# Mutating a nanobody against Arabidopsis BUB3.3

The target is mitotic checkpoint protein BUB3.3 from Arabidopsis thaliana.

Target sequence: MSGDRLEFENPIEDAVSRLRFSPQSNNLLVASWDSYLRLYDVESSSLSLELNSQAALLDCCFENESTSFTSGSDGFIRRYDLNAGTVDTIGRHDDISTSIVYSYEKGEVISTGFDEKIKFWDTRQRESLVFSTDAGGAVGCVTVSGNNLVVCVDASMHIYDLRNLDEAFQSYASQVEVPIRCITSVPYSRGYAVGSVDGRVAVDFPNTSCSSEIKYSFRCHPKSRNGRLDGVCINAIEFSPCGSGTFVTGDNEGYVISWNAKSRRRLNELPRYSNSIASLAFDHTGELLAIASSHTYQDAKEKEEAPQVFIHRL

Starting nanobody, numbered sequentially along the chain: QVQLQESGGGLVQPGGSLRLSCAASGFTFSSYAMSWVRQAPGEGREWVSSISWSGGSTYYADSVKGRFTIARDNVKNTLYLLMDSLKSDDTAVYYCAKHSYGLPWSRFDYWGQGTQVTVSS

In silico complex, binder last:
């Protein structure tokens, strides 16, 4: 296992659902099924706070250095004051809320849930819910980039223009042809990289007018590999922010692999982690990679050893 | 204090139908996912169906898909299993199970006593 293991005052007692670095600092959010949101200062190697809630936390995001949000198994959307160490609710989905992201372009929180809704929250207003629309199916994962929101439903990307939410979403079929498990934006283009439940990565360019932006896909584990890792779910995919085309994948067998999207080459593989890789996050400089070694509840064959979070220096 | 009491089992002919109920008390029923699990004689426990806390998401084992329907009434604190087109392979004790969270794939923390379903000619 590679990297420095983080220590917490209350040990993580159930799955880690999401790691997020601040876009401006080395503060790391850790969301867990054990209902704690944890804020860790990686620079000082110290836990800043732990805030308990009433449900499994399934995703988290920063608004800024003092405010963050979670989605939870009870459907509540919670706001955290990271300075005061307090939490309150801003609204709720009618079923489990699985994903939450912050749109800096709109200044709004965006959440999805098993009620097949996409909800938009503006905490500057007395009633935070400002818009709701249909996702077009059960949402597997979400990303936001500029004025585009992408919601993955099975093998399709449902693309919303945040400037024209009254219009119907655009459906784009991914090359993986099986359910999309994770998605991230390509930082130097209008492309998206997706990881599938069966171990493939696709780089897609919806609505591209650039002839050099050619979509492609590949398996993370070659068929010739002893022990056959075909069909291993890709739980996490993240780009380095530095624009080199480097991205990382994390899978259900505990592998963290780096790739280059421009050269289309496999770069490196970290020593295998004991649990599935549940989440990956780069810090804002690309010098640090946070790694959650944790079961995900997405595959009954997963090991359920104690969840751990590591910081790998690049 | 958590109590789960199954009822509605019995003897039925192949092709027949039954409705199982599970009365829940001692916890906030509407906050938790629920499941049905069955155990045939001499067999291990087999997951049958799960339902999210709201009832909006339902899941079925391949062996029962299309024949069984899980439902819940969060006002009456009752879980249901509607079983149609019953086969001899469905003969088992059926258990109501409470999940630890509102998610249908979270761990089970409490079980009922079970109700016997027998499908025979």
């Amino acid at each position: 296992m590679s990297g420095d293991r983080l220590e917490f005052e209350n040990p993580i007692e159930d799955a880690v659902s999401r790691l997020r670095f601040s876009p401006q600092s080395n503060n790391l959010l850790v969301a867990s099924w054990d209902s704690y949101l944890r804020l860790y200062d990686v620079e000082s190697s110290s836990l800043s706070l732990e805030l308990n809630s009433q449900a499994a936390l399934l995703d988290c995001c920063f608004e800024n250095e003092s405010t963050s949000f979670t989605s939870g198994s009870d459907g509540f959307i919670r706001r955290y004051d990271l300075n005061a160490g307090t939490v309150d609710t801003i609204g709720r989905h009618d079923d489990i809320s699985t994903s939450i992201v912050y749109s800096y372009e709109k200044g709004e929180v965006i959440s999805t849930g098993f009620d097949e809704k996409i909800k938009f929250w503006d905490t500057r207003q007395r009633e935070s819910l400002v818009f709701s629309t249909d996702a077009g199916g059960a949402v597997g994962c979400v990303t936001v980039s500029g004025n585009n929101l992408v919601v993955c439903v099975d093998a399709s990307m449902h693309i919303y223009d945040l400037r024209n939410l009254d219009e119907a979403f655009q459906s784009y079929a991914s090359q993986v042809e099986v359910p999309i498990r994770c998605i991230t934006s390509v930082p130097y283009s209008r492309g998206y990289a997706v990881g599938s439940v069966d171990g493939r990565v696709a780089v897609d360019f919806p609505n591209t007018s650039c002839s050099s932006e050619i979509k492609y896909s590949f398996r993370c584990h070659p068929k010739s590999r002893n022990g056959r890792l075909d069909g291993v779910c890709i739980n996490a995919i993240e780009f380095s922010p530095c624009g080199s085309g480097t991205f990382v994948t994390g899978d259900n067998e505990g592998y963290v692999i780096s790739w280059n999207a421009k050269s289309r080459r496999r770069l490196n593989e970290l020593p295998r982690y004991s649990n599935s890789i549940a989440s990956l996050a780069f810090d804002h400089t690309g010098e640090l990679l946070a790694i959650a070694s944790s079961h995900t509840y997405q595959d009954a064959k997963e090991k359920e050893e104690a969840p751990q979070v590591f910081i790998h220096r690049l | 204090q958590v109590q789960l009491q199954e009822s509605g089992g019995g003897l039925v002919q192949p092709g027949g139908s039954l409705r199982l109920s599970c009365a829940a008390s001692g916890f906030t029923f509407s906050s938790y996912a629920m499941s049905w699990v069955r155990q045939a004689p001499g067999e291990g426990r087999e997951w049958v169906s799960s339902i999210s806390w709201s009832g909006g998401s339902t899941y079925y084992a391949d062996s029962v898909k299309g024949r069984f329907t899980i439902a819940r009434d969060n006002v009456k604190n009752t879980l249901y299993l509607l079983m149609d087109s019953l086969k001899s392979d469905d003969t088992a004790v059926y258990y109501c199970a409470k999940h630890s969270y509102g998610l249908p794939w979270s761990r089970f923390d409490y079980w009922g006593q079970g109700t016997q379903v027998t499908v025979s000619s």

Every structure and effect on binding here comes from a computer model's assessment of the interface, not from measurement.

1. Problem: The binder's G102, in CDR3, grazes target S73 and I96. What does G102→A do? Solution: Computed binding drops sharply, and the nanobody has no reliable placement. The loop may need glycine's small size or backbone freedom.

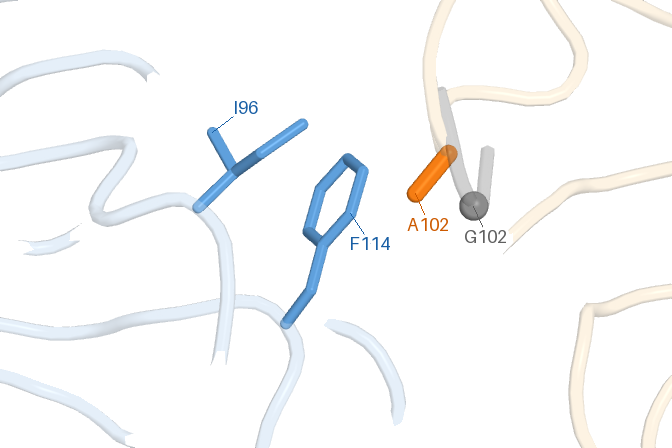
G102→A near target I96 and F114, with the old binder overlaid on the new pose (old side chain gray, new orange, target blue). In every panel, a dashed line is a polar contact in that particular model; a bond that most other predictions lack is treated as absent in the text.

2. Problem: The binder's S106 lightly touches target W33. How does S106→R fare? Solution: It ranks far worse, with no dependable pose. Arginine may be too bulky or too charged for this spot.

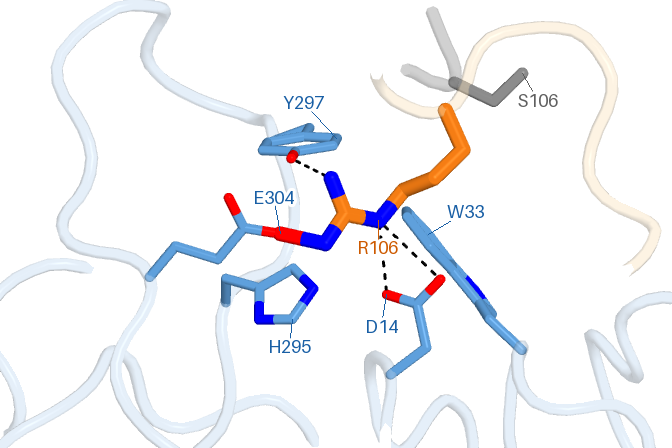
S106→R with target D14, W33 and Y297.

3. Problem: The binder's A33, in CDR1, has no steady target contact. Does A33→S matter? Solution: It is expected to hurt, and the pose becomes uncertain. The contacts do not explain why.

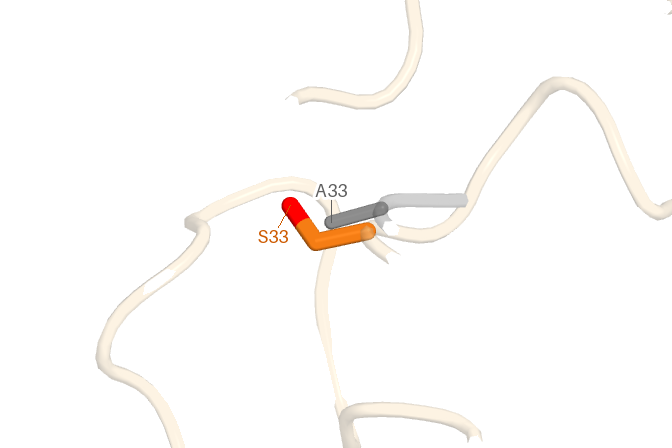
A33→S, with no target residue close enough to draw.

4. Problem: Nearby binder residue S31 also lacks a lasting contact. What about S31→T? Solution: The design ranks slightly worse. Threonine finds no partner either, leaving the dip unexplained.

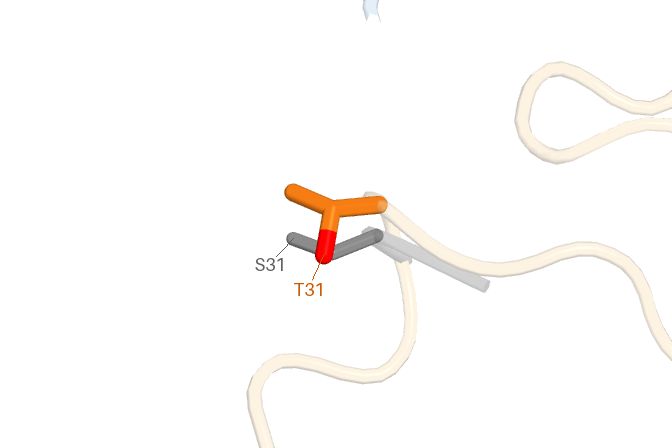
S31→T, with no target residue in drawing range.

5. Problem: S100, in CDR3, makes no consistent contact. What follows from S100→R? Solution: Computed binding goes down slightly, despite a new salt bridge to target D14. The cost of confining a long, charged side chain may offset the pairing.

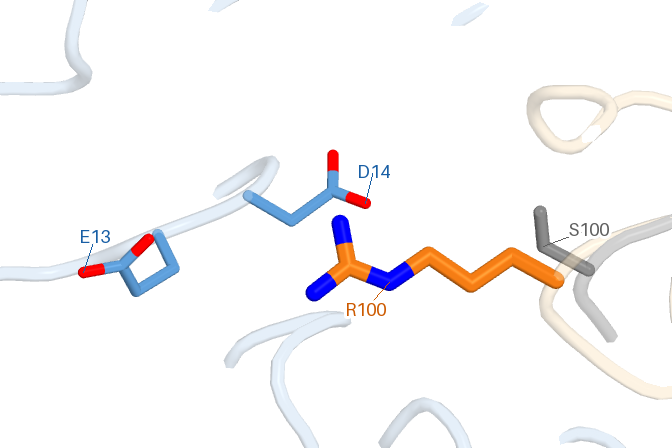
S100→R with target E13 and D14.

6. Problem: The binder's L103 rests against target W33, L58, S73 and I96. Does L103→I make a difference? Solution: It ranks far better and becomes the best design so far. Isoleucine touches the same residues, so branching closer to the backbone probably fits this largely hydrophobic patch better or steadies the loop.

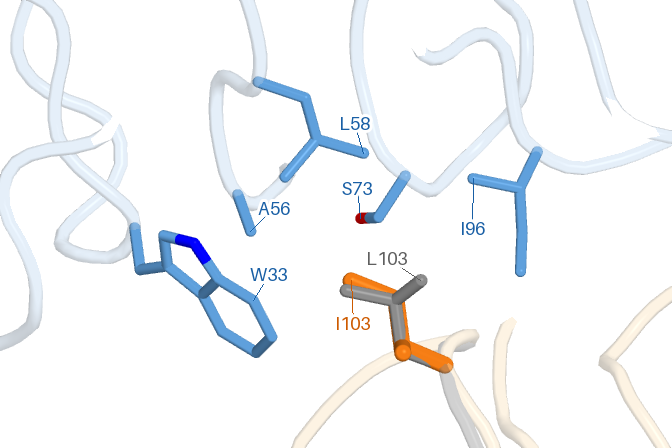
L103→I among target W33, L58, S73 and I96.

7. Problem: The binder's Y59, in CDR2, brushes target F114, while I103 occupies that hydrophobic patch. What happens with Y59→H and I103→L? Solution: Computed binding falls steeply, and no convincing pose emerges. Undoing step 6 probably costs much of this, though histidine may contribute.

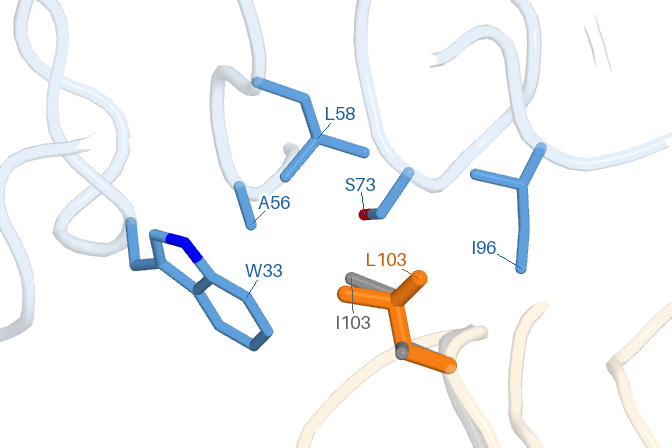
I103→L among target W33, L58, S73 and I96.

8. Problem: The binder's Y59 and S106 skim target F114 and W33 respectively, and its S100 has no steady partner. How do Y59→W, S100→K and S106→A fare? Solution: They are expected to help slightly and are kept. W59 packs against target F114, K100 forms a salt bridge with target D14, and A106 settles on target W33, while the binder's R107 loses its bridge to D14. Closer packing on the aromatic rings may be the benefit, but no mutation is isolated.

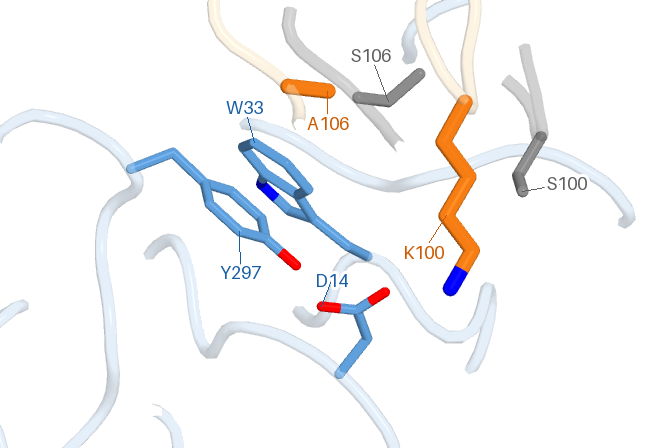
S106→A and S100→K with target D14, W33 and Y297.

9. Problem: In CDR2, S57 and W59 lie against target F114, S57 also hydrogen-bonds to its backbone, and T58 has no regular partner. What do S57→T, T58→K and W59→F do? Solution: The ranking hardly moves, so they are not kept. T57 bonds to target D95 instead, K58 stays free, and F59 only grazes target F114. The binder's W53 and S54 each lose a bond to target D95, so gains and losses may cancel.

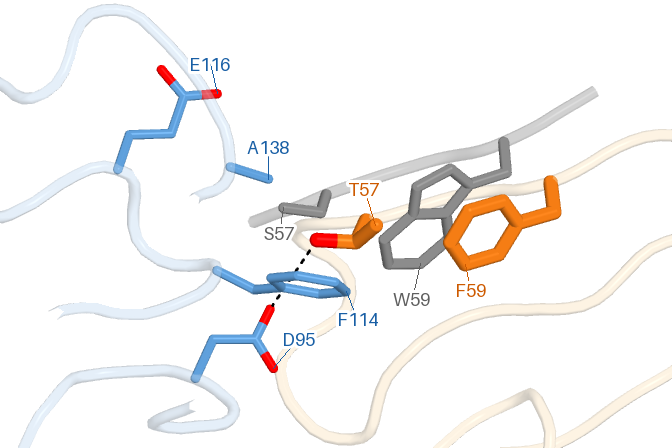
S57→T and W59→F with target D95, F114, E116 and A138.

10. Problem: The binder's S57 and W59 still meet target F114, and its I103 sits in the hydrophobic patch. What if S57→T and W59→F come with I103→V? Solution: Computed binding slips a little. Valine keeps target W33, S73 and I96 but misses L58, and F59 leaves target F114. Since the similar step 9 is neutral, the shorter valine is the likelier cause.

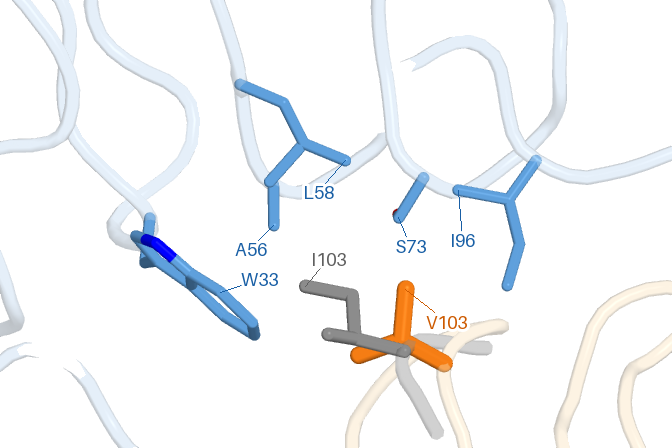
I103→V among target W33, L58, S73 and I96.

11. Problem: The binder's S52 and W53 hydrogen-bond to target D95, with W53 also bonding to the target's S73 backbone. Its Y101 bonds to target D14. How do S52→H, W53→Y and Y101→F rank? Solution: Far worse, with no trustworthy pose. Phenylalanine lacks tyrosine's hydroxyl and the other mutations reshape hydrogen-bond donors, so disrupted bonding is plausible, though the blame cannot be divided.

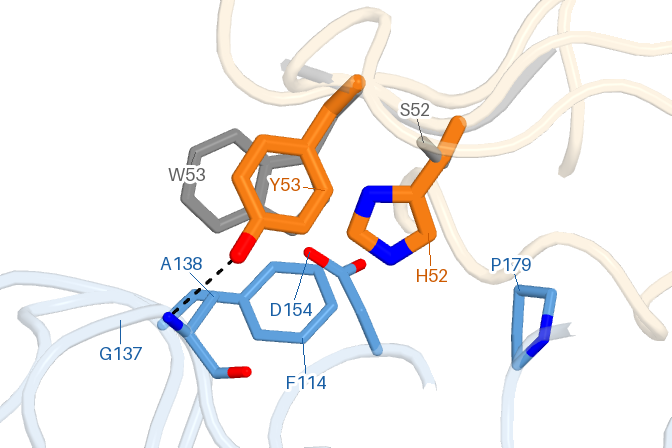
W53→Y and S52→H near target F114, A138 and D154, with the old binder overlaid on the new pose.

12. Problem: The binder's W53 lies on target D74, D94 and D95, and its Y101 on target D14, W33 and A56. Its G55 skims target D95, and its G102 target S73 and I96. What comes of W53→R, G55→D, Y101→K and G102→V? Solution: They are expected to hurt badly, and placement becomes unreliable. Lost aromatic packing, a crowded loop and an acid beside target D95 could each contribute.

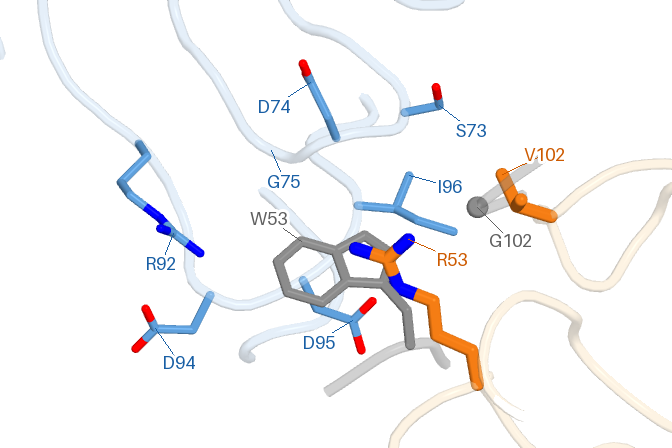
W53→R and G102→V with target S73, D74, D94, D95 and I96.

13. Problem: The binder's G56 grazes target D95, F114 and E116, its S57 and W59 meet F114, and its T58 is free. Its R107 touches target Y297 and pairs with E304. What about G56→K, S57→T, T58→K, W59→F and R107→Q? Solution: Computed binding goes up, making this the best design so far. K56 reaches target D115 and E116, T57 adds target A138, and F59 stays on target F114. Q107 gives up the salt bridge and hydrogen-bonds to target Y297. The middle three mutations are neutral in step 9, which points toward lysine beside the acids, glutamine at 107, or a combined effect.

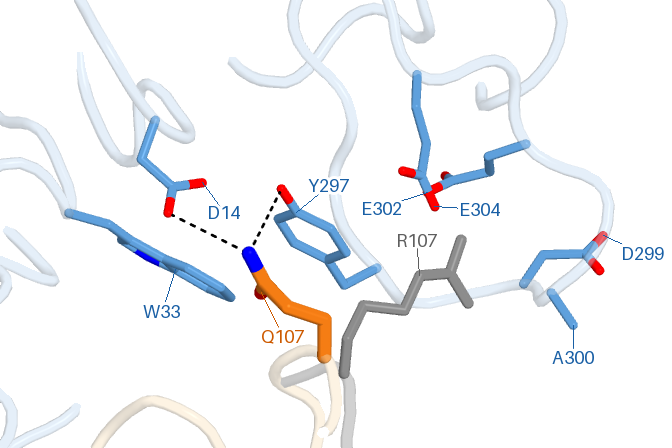
R107→Q with target D14, W33, Y297 and E304.

14. Problem: The binder's Y101 bonds to target D14 and rests on W33 and A56, while its G102 brushes target S73 and I96. What do Y101→I and G102→R do? Solution: The pair ranks far worse. I101 retains only target W33, R102 presses against target S73 and D74, and the binder's K100 loses its salt bridge. Losing the tyrosine and filling glycine's space probably disturb how CDR3 sits.

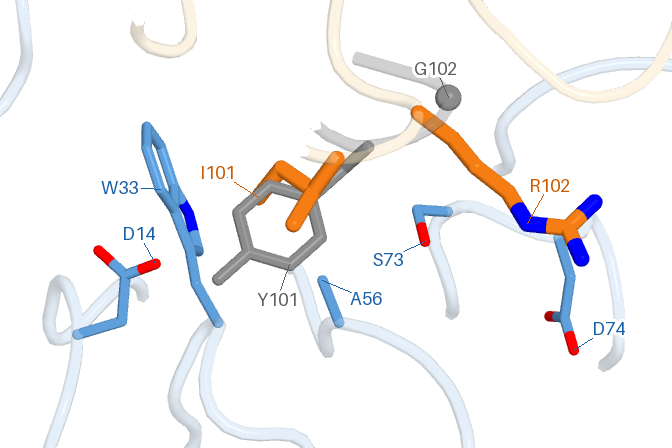
Y101→I and G102→R with target D14, W33, S73 and D74.

15. Problem: The binder's T57 contacts target F114 and A138, its Q107 bonds to target Y297, and its Y110 has no stable contact. How do T57→I, Q107→K and Y110→H fare? Solution: Computed binding stays about level, and they are dropped. I57 adds target E116 but loses the bond to the target's F114 backbone. K107 trades its hydrogen bond for a salt bridge with target E304, and H110 remains free. The exchanges may balance.

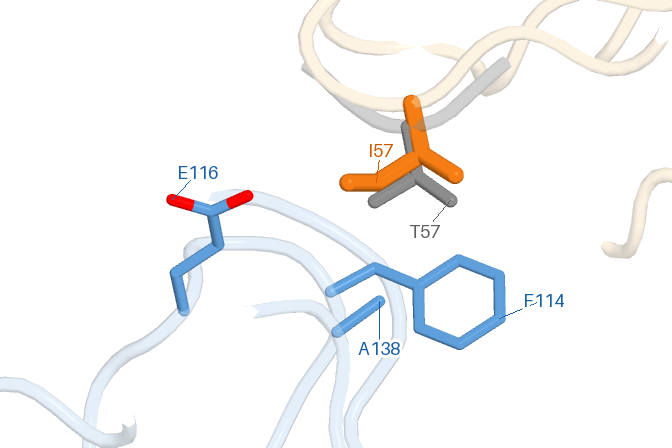
T57→I with target F114, E116 and A138.

16. Problem: The binder's K58 is free, its A106 sits on target W33, and its Q107 bonds to target Y297. What follows from K58→T, A106→M and Q107→R? Solution: The design ranks about the same and is set aside. T58 stays free, M106 makes a backbone-to-backbone bond with target Y297, and R107 bridges target D14 and E304. The binder's W105 loses target I96 and F114, perhaps offsetting those gains.

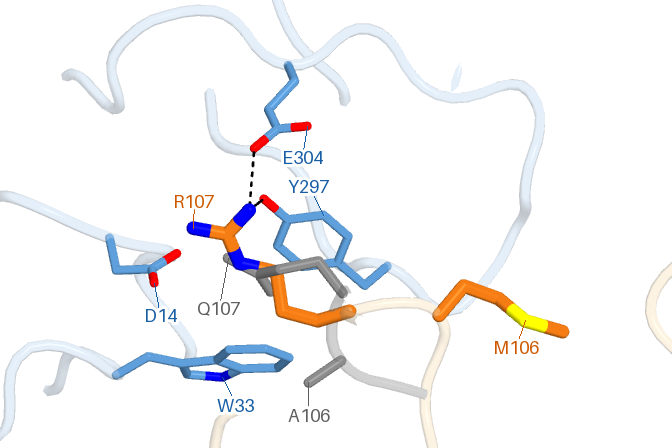
Q107→R and A106→M with target D14, W33, Y297 and E304.

17. Problem: With the binder's Q107 still bonded to target Y297, what does Q107→K do alone? Solution: Computed binding is essentially unchanged, so glutamine stays. Lysine still leans on target Y297 but swaps the hydrogen bond for a salt bridge to target E304, apparently an even trade.

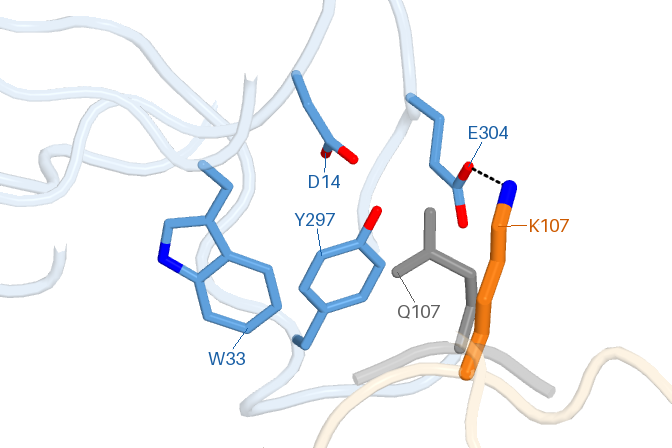
Q107→K with target D14, W33, Y297 and E304.

18. Problem: The binder's F27, in CDR1, has no steady contact, and its Q107 bonds to target Y297. What happens with F27→G and Q107→K? Solution: The pair ranks slightly better and is kept. K107 pairs with target E304, and G27 remains off the interface. CDR2 gains contacts with target D95 and F114, while K100 loses its bridge to target D14 and I103 loses target L58. Given step 17, F27→G probably makes the difference, by an indirect route the contacts do not reveal.

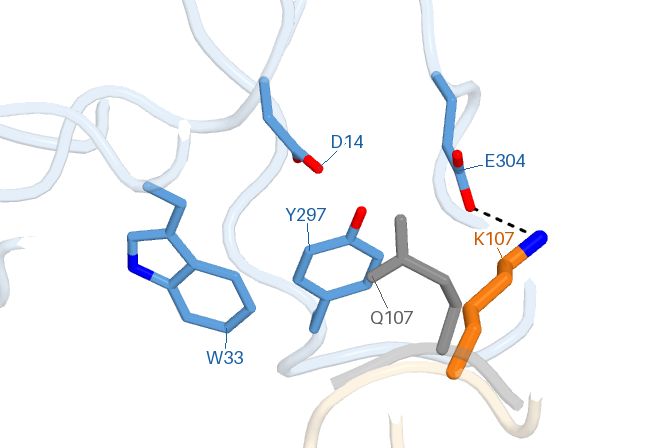
Q107→K beside target D14, W33, Y297 and E304.

The design from step 18 is the best overall and ranks far better than the start, with a confidently predicted interface. It carries F27→G, G56→K, S57→T, T58→K, Y59→F, S100→K, L103→I, S106→A and R107→K.

Final sequence: QVQLQESGGGLVQPGGSLRLSCAASGGTFSSYAMSWVRQAPGEGREWVSSISWSGKTKFYADSVKGRFTIARDNVKNTLYLLMDSLKSDDTAVYYCAKHKYGIPWAKFDYWGQGTQVTVSS

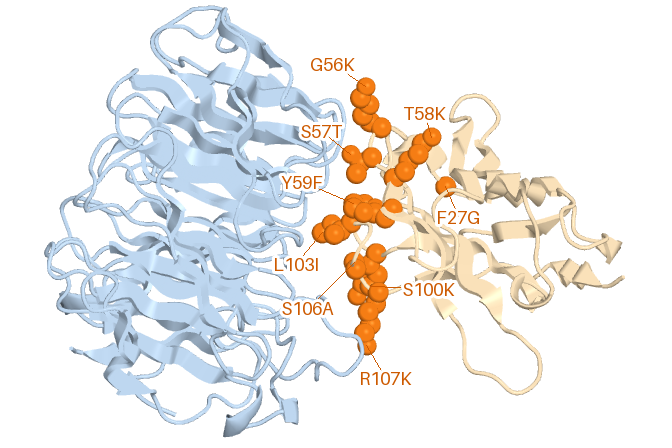
The final complex, with the target pale blue, the binder pale orange and side chains that differ from the start as orange spheres.

In CDR3, the predictions most clearly favor isoleucine at 103, against target W33, S73 and I96, over leucine and probably valine. They retain Y101 to bond with target D14, glycine at 102, and nonpolar packing from P104, W105 and A106 across target F114, I96 and W33. Binder position 107 accepts glutamine or lysine beside target Y297 and E304.

In CDR2, they favor S52, W53 and S54 as hydrogen-bond partners for target D95. The best-ranked designs also have lysine at 56 beside target D115 and E116, with threonine at 57 and an aromatic ring at 59 on target F114, though none of these is tested alone.

The predictions argue against enlarging the binder's G102, putting arginine at 106 or serine at 33, and replacing W53 and Y101 along with their neighbors. They also caution against chasing charge pairs, since an added salt bridge does not reliably raise computed binding.